# Heavy-chain mutations in an antibody against an Algoriphagus DUF3892 protein

The starting design is an antibody Fv that sits with its heavy-chain loops against a helix and neighboring strands of a DUF3892 domain-containing protein from Algoriphagus. All structures and binding changes here are computed, with nothing measured in the lab.

Target: MERFRIFFVKKTTKGPSEGDITHVGGINELGEKWSISIDEAIEGINAGIWEFYLLENFEEIPVNICTLNASETFLTAKGQGYLHNLLEDLPECDLAFQL

Starting design: VH: EVQLVESGGGLVQPGGSLRLSCAASGFFFNIYDMNWVRQAPGKGLEWVGQIRTQLEGSTTHYAESVKGRFTISRDDSKNSLYLQMNSLKTEDTAVYYCARDLTRSTKENYWGQGTTVTVSS VL: DIVMTQTPLSLSVTPGQPASISCKSSQSLVDSDGNNKLNWVLQKPGQSPQRLIYEASNRSSGVPDRFSGSGSGTDFTLKISRVEAEDVGVYYCMQTLGLVTFGQGTKLEIK

Modelled complex:
């Protein structure tokens, strides 16, 4: 199983879903930016091929799949002592147009 | 439904070149390693090579028998895997299969139906 | 390269009887996590290959439980507890510890 650090997110910029995280991304061993959709990340986790994490205060915070109902599935990173999804705090990658 | 469809096979002379394609559908192509495997007429299976995901730098590995002559590439925007074959030899005559995720321990296993390459004068 | 040696290379079995195929590797197939990187692949007549077993003993999706894999290190066995007509084809062991290599194949026929 390969582990990847998430450095940034992409969010919907317009419409009723504005602010929803649509992609997560990072930097590979060659220094190249990568980005994948939430659905692609969920599939990789469910297939047992990927794990994702982010760093907060020098601590690895695992990224987990959260299912609210049959059709609402998303990614969460719950840090000890935090009330919100830490993925929401990552910078947006609107300056990374390599995708 | 997961599908892998190879194309581009044909008859080519020794020393020639040929490019194979594998079109993927029914899954997120970009999250899987992809492989080429070949089978000469009446013979067993032989692994040709692999390309890993963009997250892993799209690195490639090749069997010694093809190293330096064959190049594997992928285009995730087109859900496509490619095999560029140069300096072809008669021993490269085979059915060529693409296979998803051959080296990982997943429960699912998918191969295409194959495309035939014949290297003959 | 890791050499994979299968025995027998041909096997003729009466329906309902068991079958056993041996695979030996030139070096240990145990990875750093302790997993045996050995797979069994079946190619039925006129069809593409399909994986039956991964990590020596785990059945892939849709594979009947009459197929079982065992072994560790360098010695591996595929067993079919009761051979059926649909089991005919060529069986390959395949290692994925290093650059992927296959055994020579074992042709299973019904007599």
């Amino acid at each position: 199983m390969e582990r990847f650090r998430i450095f940034f997110v992409k969010k919907t910029t317009k419409g009723p879903s504005e602010g929803d995280i649509t992609h997560v991304g990072g930097i590979n061993e060659l220094g190249e930016k990568w980005s994948i959709s939430i659905d692609e990340a969920i599939e990789g986790i469910n297939a047992g091929i990927w794990e994702f994490y982010l760093l907060e205060n020098f601590e690895e915070i695992p990224v987990n799949i959260c299912t609210l109902n049959a059709s609402e599935t998303f990614l969460t990173a719950k840090g000890q002592g935090y009330l919100h999804n830490l993925l929401e705090d990552l910078p947006e990658c609107d300056l990374a147009f390599q995708l | 439904e997961v599908q892998l469809v190879e194309s581009g096979g044909g008859l080519v002379q020794p020393g020639g070149s040929l490019r194979l394609s594998c079109a993927a559908s029914g899954f997120f192509f970009n999250i899987y390693d992809m492989n080429w495997v070949r089978q000469a007429p009446g013979k067993g299976l032989e692994w040709v090579g692999q390309i890993r995901t963009q997250l892993e730098g799209s690195t490639t590995h090749y069997a010694e028998s093809v190293k330096g002559r064959f190049t594997i590439s992928r285009d995730d925007s087109k859900n496509s895997l490619y095999l560029q074959m140069n300096s072809l030899k008669t021993e490269d005559t085979a059915v060529y299969y693409c296979a998803r995720d051959l080296t990982r321990s997943t429960k699912e296993n998918y191969w295409g139906q194959g495309t035939t390459v014949t290297v003959s004068s | 390269d890791i050499v994979m040696t299968q025995t027998p290379l041909s096997l003729s079995v009466t329906p309902g009887q068991p079958a056993s195929i041996s695979c030996k590797s030139s070096q240990s197939l145990v990875d750093s996590d302790g997993n045996n990187k050995l797979n069994w692949v079946l190619q039925k007549p006129g069809q593409s290959p399909q994986r039956l077993i991964y990590e020596a003993s785990n059945r892939s999706s849709g594979v009947p439980d009459r197929f079982s894999g065992s072994g560790s290190g360098t010695d591996f066995t595929l067993k079919i507890s009761r051979v059926e007509a649909e089991d005919v084809g060529v069986y390959y062991c395949m290692q994925t510890l290093g650059l992927v290599t296959f055994g020579q194949g074992t042709k299973l026929e019904i007599k």

Numbering runs sequentially along each chain, without an antibody scheme. In CDR-H1, heavy Phe28, Asn30 and Ile31 meet the acidic target helix bearing Asp39, Glu40 and Glu43. Heavy Tyr32 and Arg104, the latter in CDR-H3, touch target Ile49. In CDR-H2, heavy Gln54 makes hydrogen bonds, Leu55 rests in a largely aromatic patch, and Glu56 lies against target Phe4, near the like charge of target Glu2.

Each mutant is compared with the parent, the best design so far.

## Heavy L55P

Heavy Leu55 nestles among target Phe4, Trp34, Ile36, Trp50 and Phe52. Is proline here harmful or helpful?

Prediction: Very harmful, apparently. No reliable pose emerges. Proline probably cannot reach as far into the patch, and it may distort the loop.

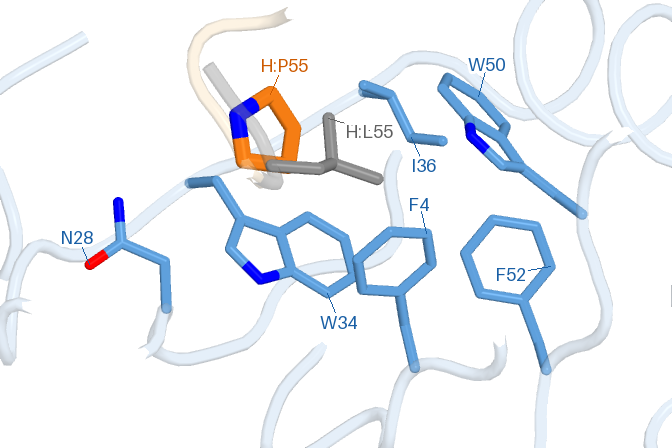
Heavy L55P is overlaid on the parent's pose, with the old side chain gray, the new one orange, and target residues including Phe4, Trp34 and Trp50 blue. Dashes in these pictures mark polar contacts in a single prediction; the text goes by what most predictions agree on, which may be fewer bonds.

## Heavy F28R

Heavy Phe28 lies across target Asp39, Glu40 and Glu43. True or false: with F28R, the antibody no longer binds as well as the parent.

Prediction: True, it is expected to bind far less well, and its placement is uncertain. A positive charge looks natural beside these acids, but it seemingly cannot replace the ring's packing.

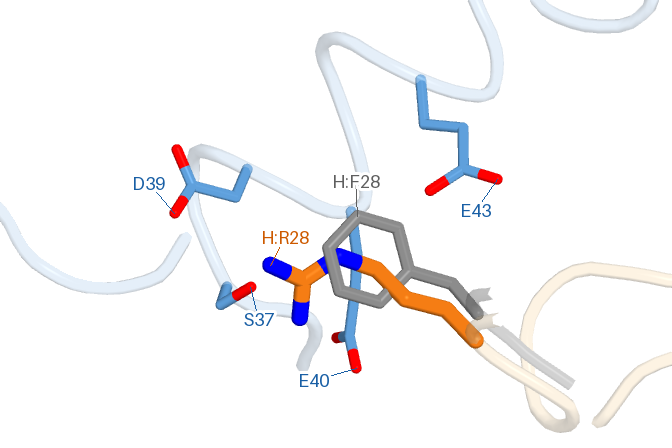
Heavy F28R is shown with target Asp39, Glu40 and Glu43.

## Heavy I31L

Heavy Ile31 touches target Glu40, Glu43 and Trp50. Rank I31L against the parent: which binds more strongly?

Prediction: The parent, by a wide computed margin. The mutant has no dependable pose. Leucine is just as large but branches farther from the backbone, which suggests that shape matters here.

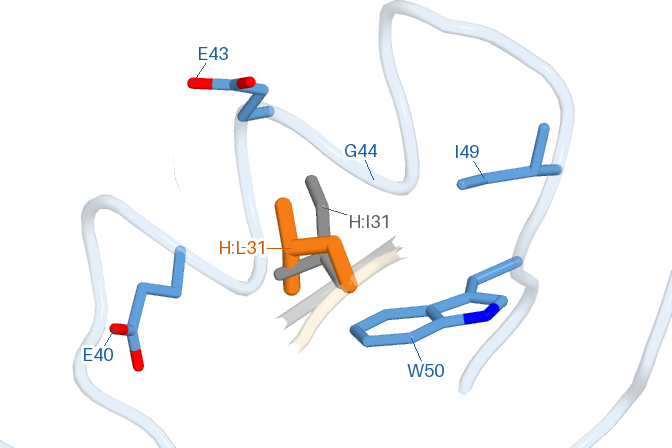
Heavy I31L is shown with target Glu40, Glu43 and Trp50.

## Heavy Y32I

Heavy Tyr32 leans on target Ile49. Is a change to isoleucine harmful or helpful?

Prediction: Harmful, apparently. The antibody cannot be placed with confidence. Isoleucine is hydrophobic but lacks tyrosine's ring and hydroxyl, either of which could matter.

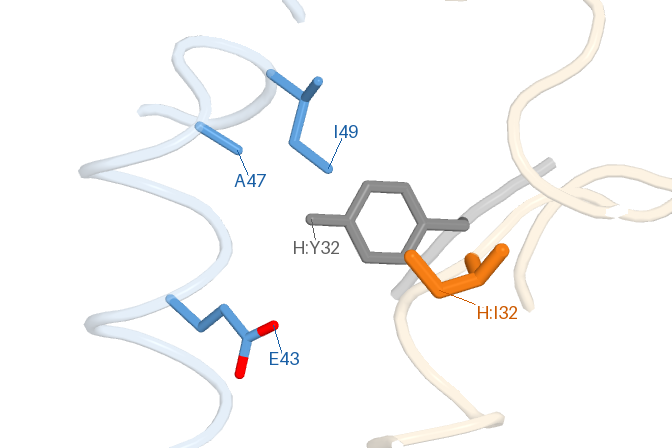
Heavy Y32I appears beside target Glu43, Ala47 and Ile49.

## Heavy I31N

Heavy Ile31 offers a nonpolar surface to target Trp50, Glu40 and Glu43. True or false: with asparagine there, binding falls below the parent's.

Prediction: True, modelled binding is far weaker, with no trustworthy pose. A polar amide probably pays too much to shed its water in this spot.

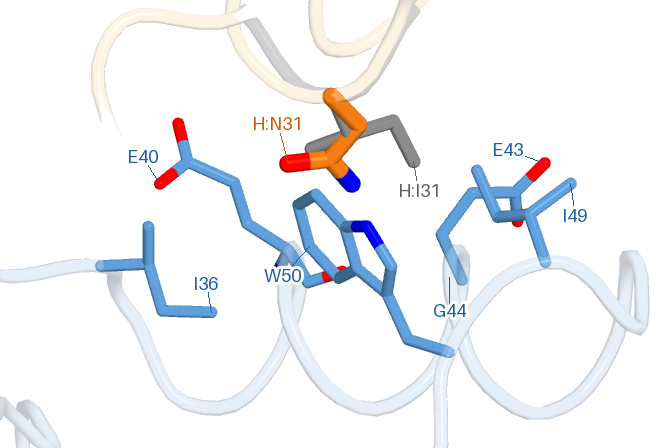
Heavy I31N is laid onto the parent's pose near target Glu40, Glu43 and Trp50.

## Heavy F28H

The ring of heavy Phe28 covers target Asp39, Glu40 and Glu43. Which binds more strongly, the histidine mutant or the parent?

Prediction: Neither; they look about equivalent, and the parent stays. Heavy His28 touches the same residues, suggesting that a flat aromatic ring suffices even when it is more polar.

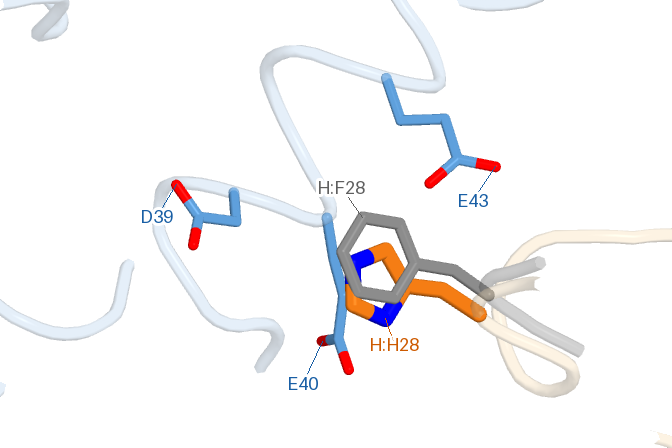
Heavy F28H is shown with target Asp39, Glu40 and Glu43.

## Heavy L55R

Heavy Leu55 occupies the hydrophobic patch around target Phe4 and Trp34. Is arginine harmful or helpful?

Prediction: Severely harmful, it seems. No convincing complex forms in the model. A long, charged side chain is likely hard to bury among nonpolar residues.

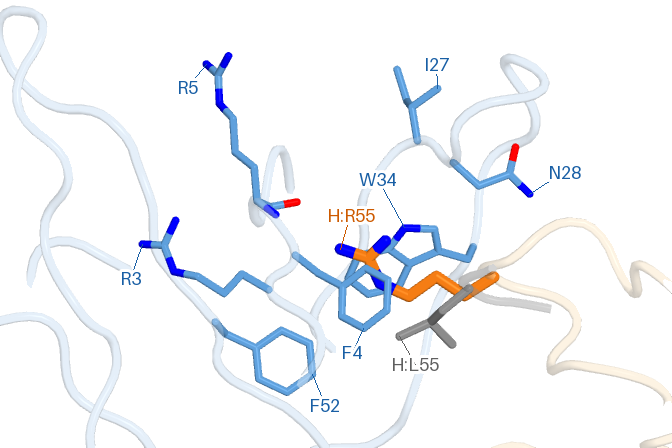
Heavy L55R is overlaid on the parent's pose near target Phe4, Arg5, Trp34 and Phe52.

## Heavy Y32F

Heavy Tyr32 contacts target Ile49, and Y32F removes only its hydroxyl. True or false: the mutant no longer binds as well as the parent.

Prediction: True, it is expected to bind less well, and its pose is unresolved. The hydroxyl seems to matter, though the contact with target Ile49 does not explain why.

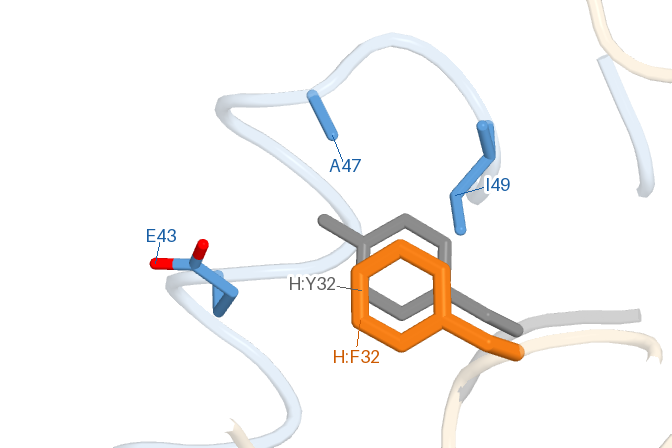
Heavy Y32F appears beside target Glu43, Ala47 and Ile49.

## Heavy F28D

Heavy Phe28 rests on target Asp39, Glu40 and Glu43. Rank F28D against the parent: which binds more strongly?

Prediction: The parent is modelled as far stronger. The mutant finds no reliable position. Aspartate gives up the ring and is probably repelled by the acidic helix.

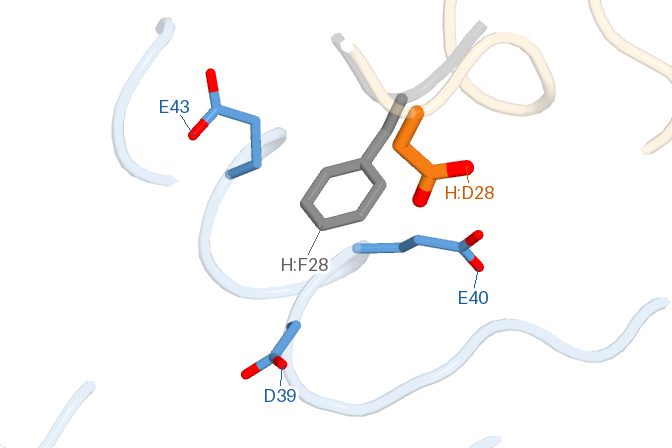
Heavy F28D is laid onto the parent's pose beside target Asp39, Glu40 and Glu43.

## Heavy Q54K

Heavy Gln54 hydrogen-bonds to the backbone of target Lys33, while its own backbone bonds to target Asn28. Is lysine harmful or helpful?

Prediction: Helpful, apparently, and Q54K is carried forward. Heavy Lys54 keeps the bond to target Asn28 and trades the other for a salt bridge with target Glu32. Attraction to this acidic surface plausibly explains the gain.

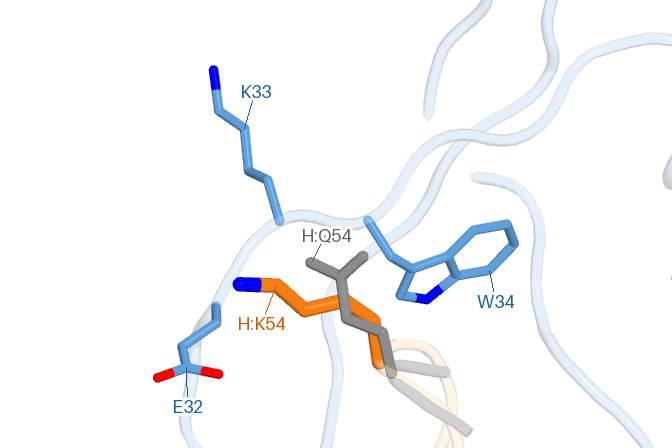
Heavy Q54K is shown with target Glu32, Lys33 and Trp34.

## Heavy Y32L

In the new parent, heavy Tyr32 touches target Ile49 and also hydrogen-bonds to target Glu43. True or false: Y32L weakens binding.

Prediction: True, computed binding drops. Heavy Leu32 makes no lasting contact with the target. Like isoleucine and phenylalanine, it lacks a hydroxyl for target Glu43, a plausible common cause.

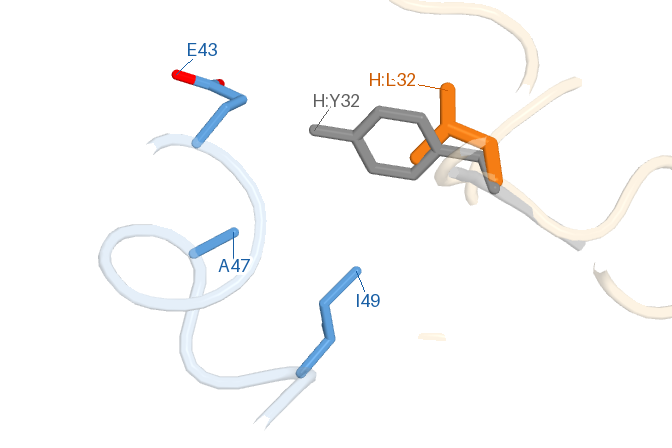
Heavy Y32L appears beside target Glu43, Ala47 and Ile49.

## Heavy I31Q

Heavy Ile31 still fits against target Glu40, Glu43 and Trp50. Which binds more strongly, I31Q or the parent?

Prediction: The parent appears much stronger. The mutant's placement is in doubt. Glutamine is longer and more polar, probably a poor match for a snug site beside tryptophan.

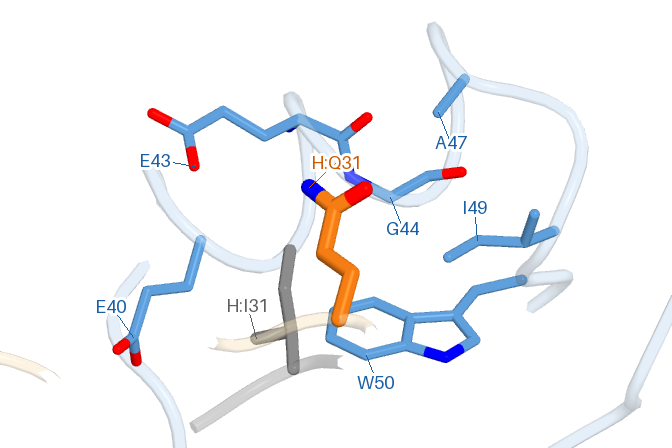
Heavy I31Q is shown with target Glu40, Glu43, Ile49 and Trp50.

## Heavy L55F

Heavy Leu55 reaches target Phe4, Trp34, Ile36, Trp50 and Phe52. Is phenylalanine harmful or helpful?

Prediction: Harmful, apparently. Heavy Phe55 loses target Phe52 while keeping the other contacts. The broad, rigid ring may be unable to seat as leucine does.

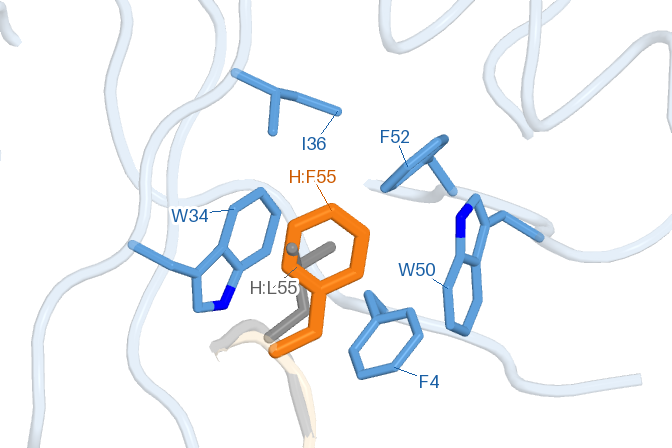
Heavy L55F appears among target Phe4, Trp34, Ile36, Trp50 and Phe52.

## Heavy G57F

Heavy Gly57 only grazes target Asn28 and Leu30. True or false: with phenylalanine there, the antibody binds less well than the parent.

Prediction: True, and the expected loss is large. No credible pose results. There may be no room for a ring, or CDR-H2 may need a backbone shape that favors glycine.

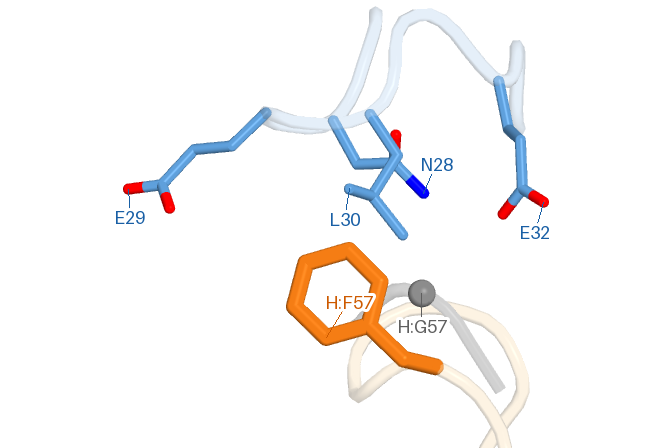
Heavy G57F is shown with target Asn28, Glu29, Leu30 and Glu32.

## Heavy L55V

Heavy Leu55 touches target Ile36 and the surrounding aromatic rings. Rank L55V against the parent: which binds more strongly?

Prediction: The parent is modelled to bind more strongly. Heavy Val55 keeps target Phe4, Trp34 and Trp50 but loses Ile36 and Phe52. It is presumably too short to fill the patch.

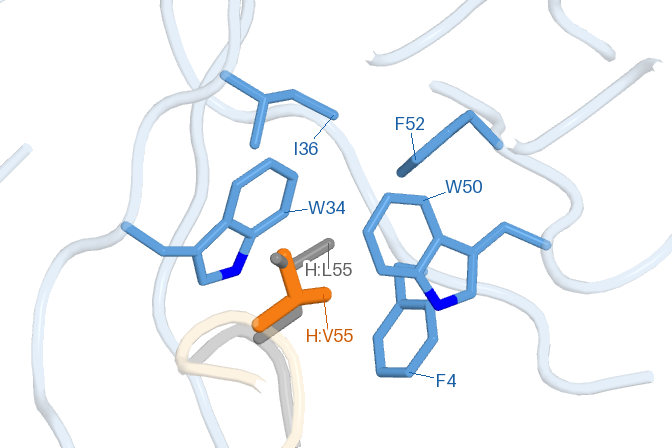
Heavy L55V appears among target Phe4, Trp34, Ile36, Trp50 and Phe52.

## Heavy N30T

Heavy Asn30 hydrogen-bonds to target Glu40. Is threonine harmful or helpful?

Prediction: Helpful, apparently, so N30T joins Q54K in the parent. Heavy Thr30 keeps the bond and also presses against target Glu40, probably benefiting from having both a hydroxyl and a methyl. Elsewhere, heavy Lys54 gains a hydrogen bond to the backbone of target Ser35, while heavy Tyr32 loses its bond to target Glu43.

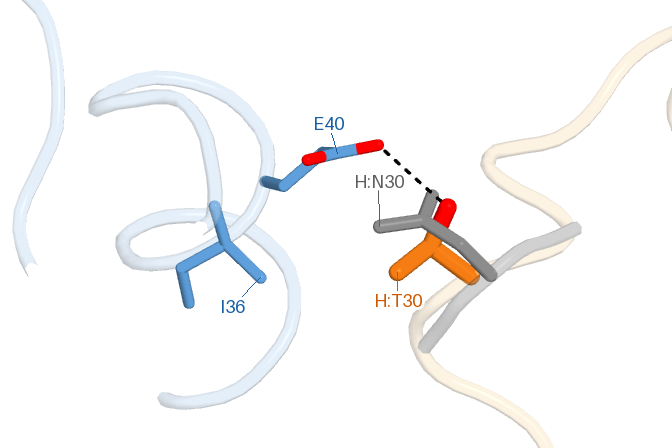
Heavy N30T is shown with target Ile36 and Glu40.

## Heavy G57Y

Heavy Gly57 now lightly brushes target Asn28, Leu30 and Glu32. True or false: with G57Y, binding falls short of the parent's.

Prediction: True, it is expected to fall far short, and the pose is unreliable. Tyrosine fares like phenylalanine, again suggesting crowding or loop strain.

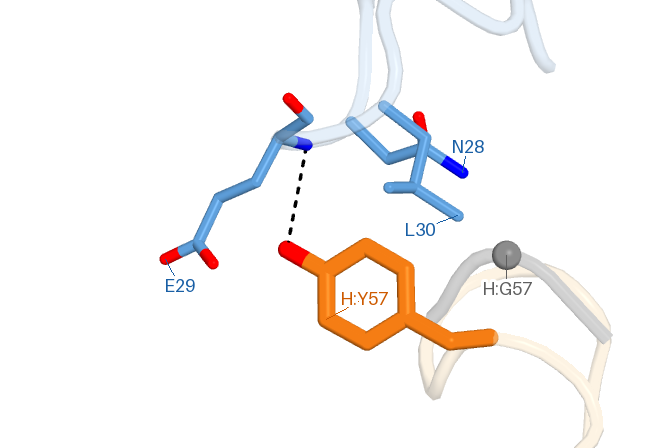
Heavy G57Y appears beside target Asn28, Glu29 and Leu30.

## Heavy I31V

Heavy Ile31 contacts target Glu40, Glu43 and Trp50, and valine shortens it by one carbon. Which binds more strongly, I31V or the parent?

Prediction: The mutant appears stronger and is kept. Heavy Val31 retains those contacts and adds target Ile49. Target Glu43 gains a hydrogen bond from the backbone of heavy Phe28, while heavy Tyr32 bonds to it again and rests against it. Valine keeps isoleucine's branch next to the backbone, and its smaller size may let the loop settle closer to the helix.

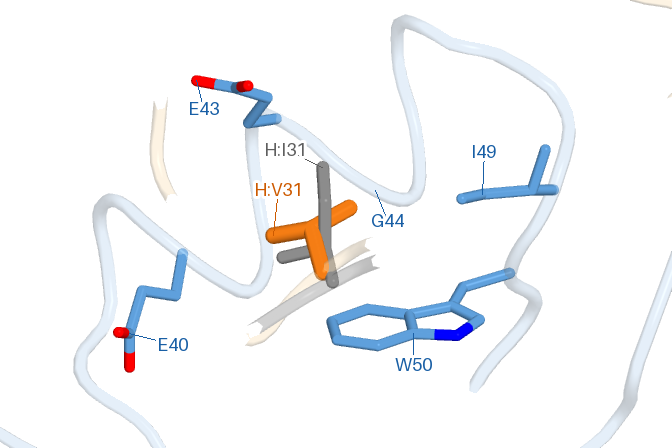
Heavy I31V is shown with target Glu40, Glu43, Gly44, Ile49 and Trp50.

## Heavy N30T+I31V+Q54K

The best design carries heavy N30T+I31V+Q54K. It is predicted to bind far better than the start, with a confidently modelled interface.

Final design: VH: EVQLVESGGGLVQPGGSLRLSCAASGFFFTVYDMNWVRQAPGKGLEWVGQIRTKLEGSTTHYAESVKGRFTISRDDSKNSLYLQMNSLKTEDTAVYYCARDLTRSTKENYWGQGTTVTVSS VL: DIVMTQTPLSLSVTPGQPASISCKSSQSLVDSDGNNKLNWVLQKPGQSPQRLIYEASNRSSGVPDRFSGSGSGTDFTLKISRVEAEDVGVYYCMQTLGLVTFGQGTKLEIK

In this complex, heavy Arg52 and Arg104 form salt bridges with target Glu2. Heavy Lys54 lies against target Trp34 and bonds to Asn28 and Ser35. Its earlier salt bridge with target Glu32 is absent, so that pairing may not be the whole reason lysine helps.

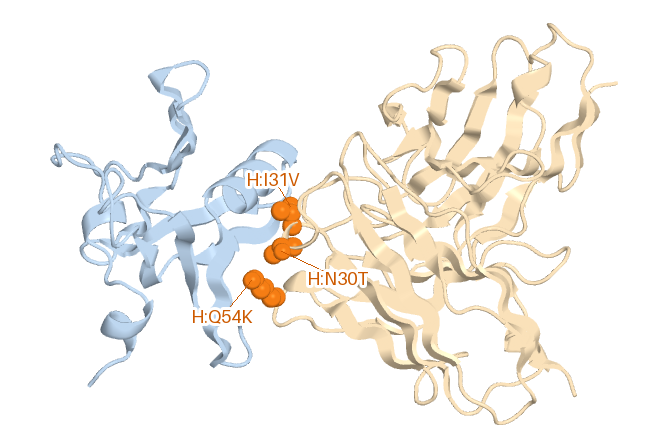
The final complex has the target in pale blue, the antibody in pale orange, and side chains that differ from the start as orange spheres.

## What this target wants from a binder

The predictions favor an interface carried mainly by CDR-H1 and CDR-H2. At heavy position 55, leucine fits the target's aromatic patch better than the smaller valine or bulkier phenylalanine, and far better than proline or arginine. Nearby, they favor lysine at heavy 54 and glycine over large rings at heavy 57.

Along the acidic helix, they favor a flat ring at heavy 28, either phenylalanine or histidine, and disfavor both arginine and aspartate. Threonine at heavy 30 combines bonding with packing. Heavy 31 does best with a compact, nonpolar, beta-branched side chain, with valine ahead of isoleucine, and leucine and the polar amides far behind. At heavy 32 they favor keeping tyrosine, which can both touch target Ile49 and hydrogen-bond to target Glu43, over purely nonpolar replacements.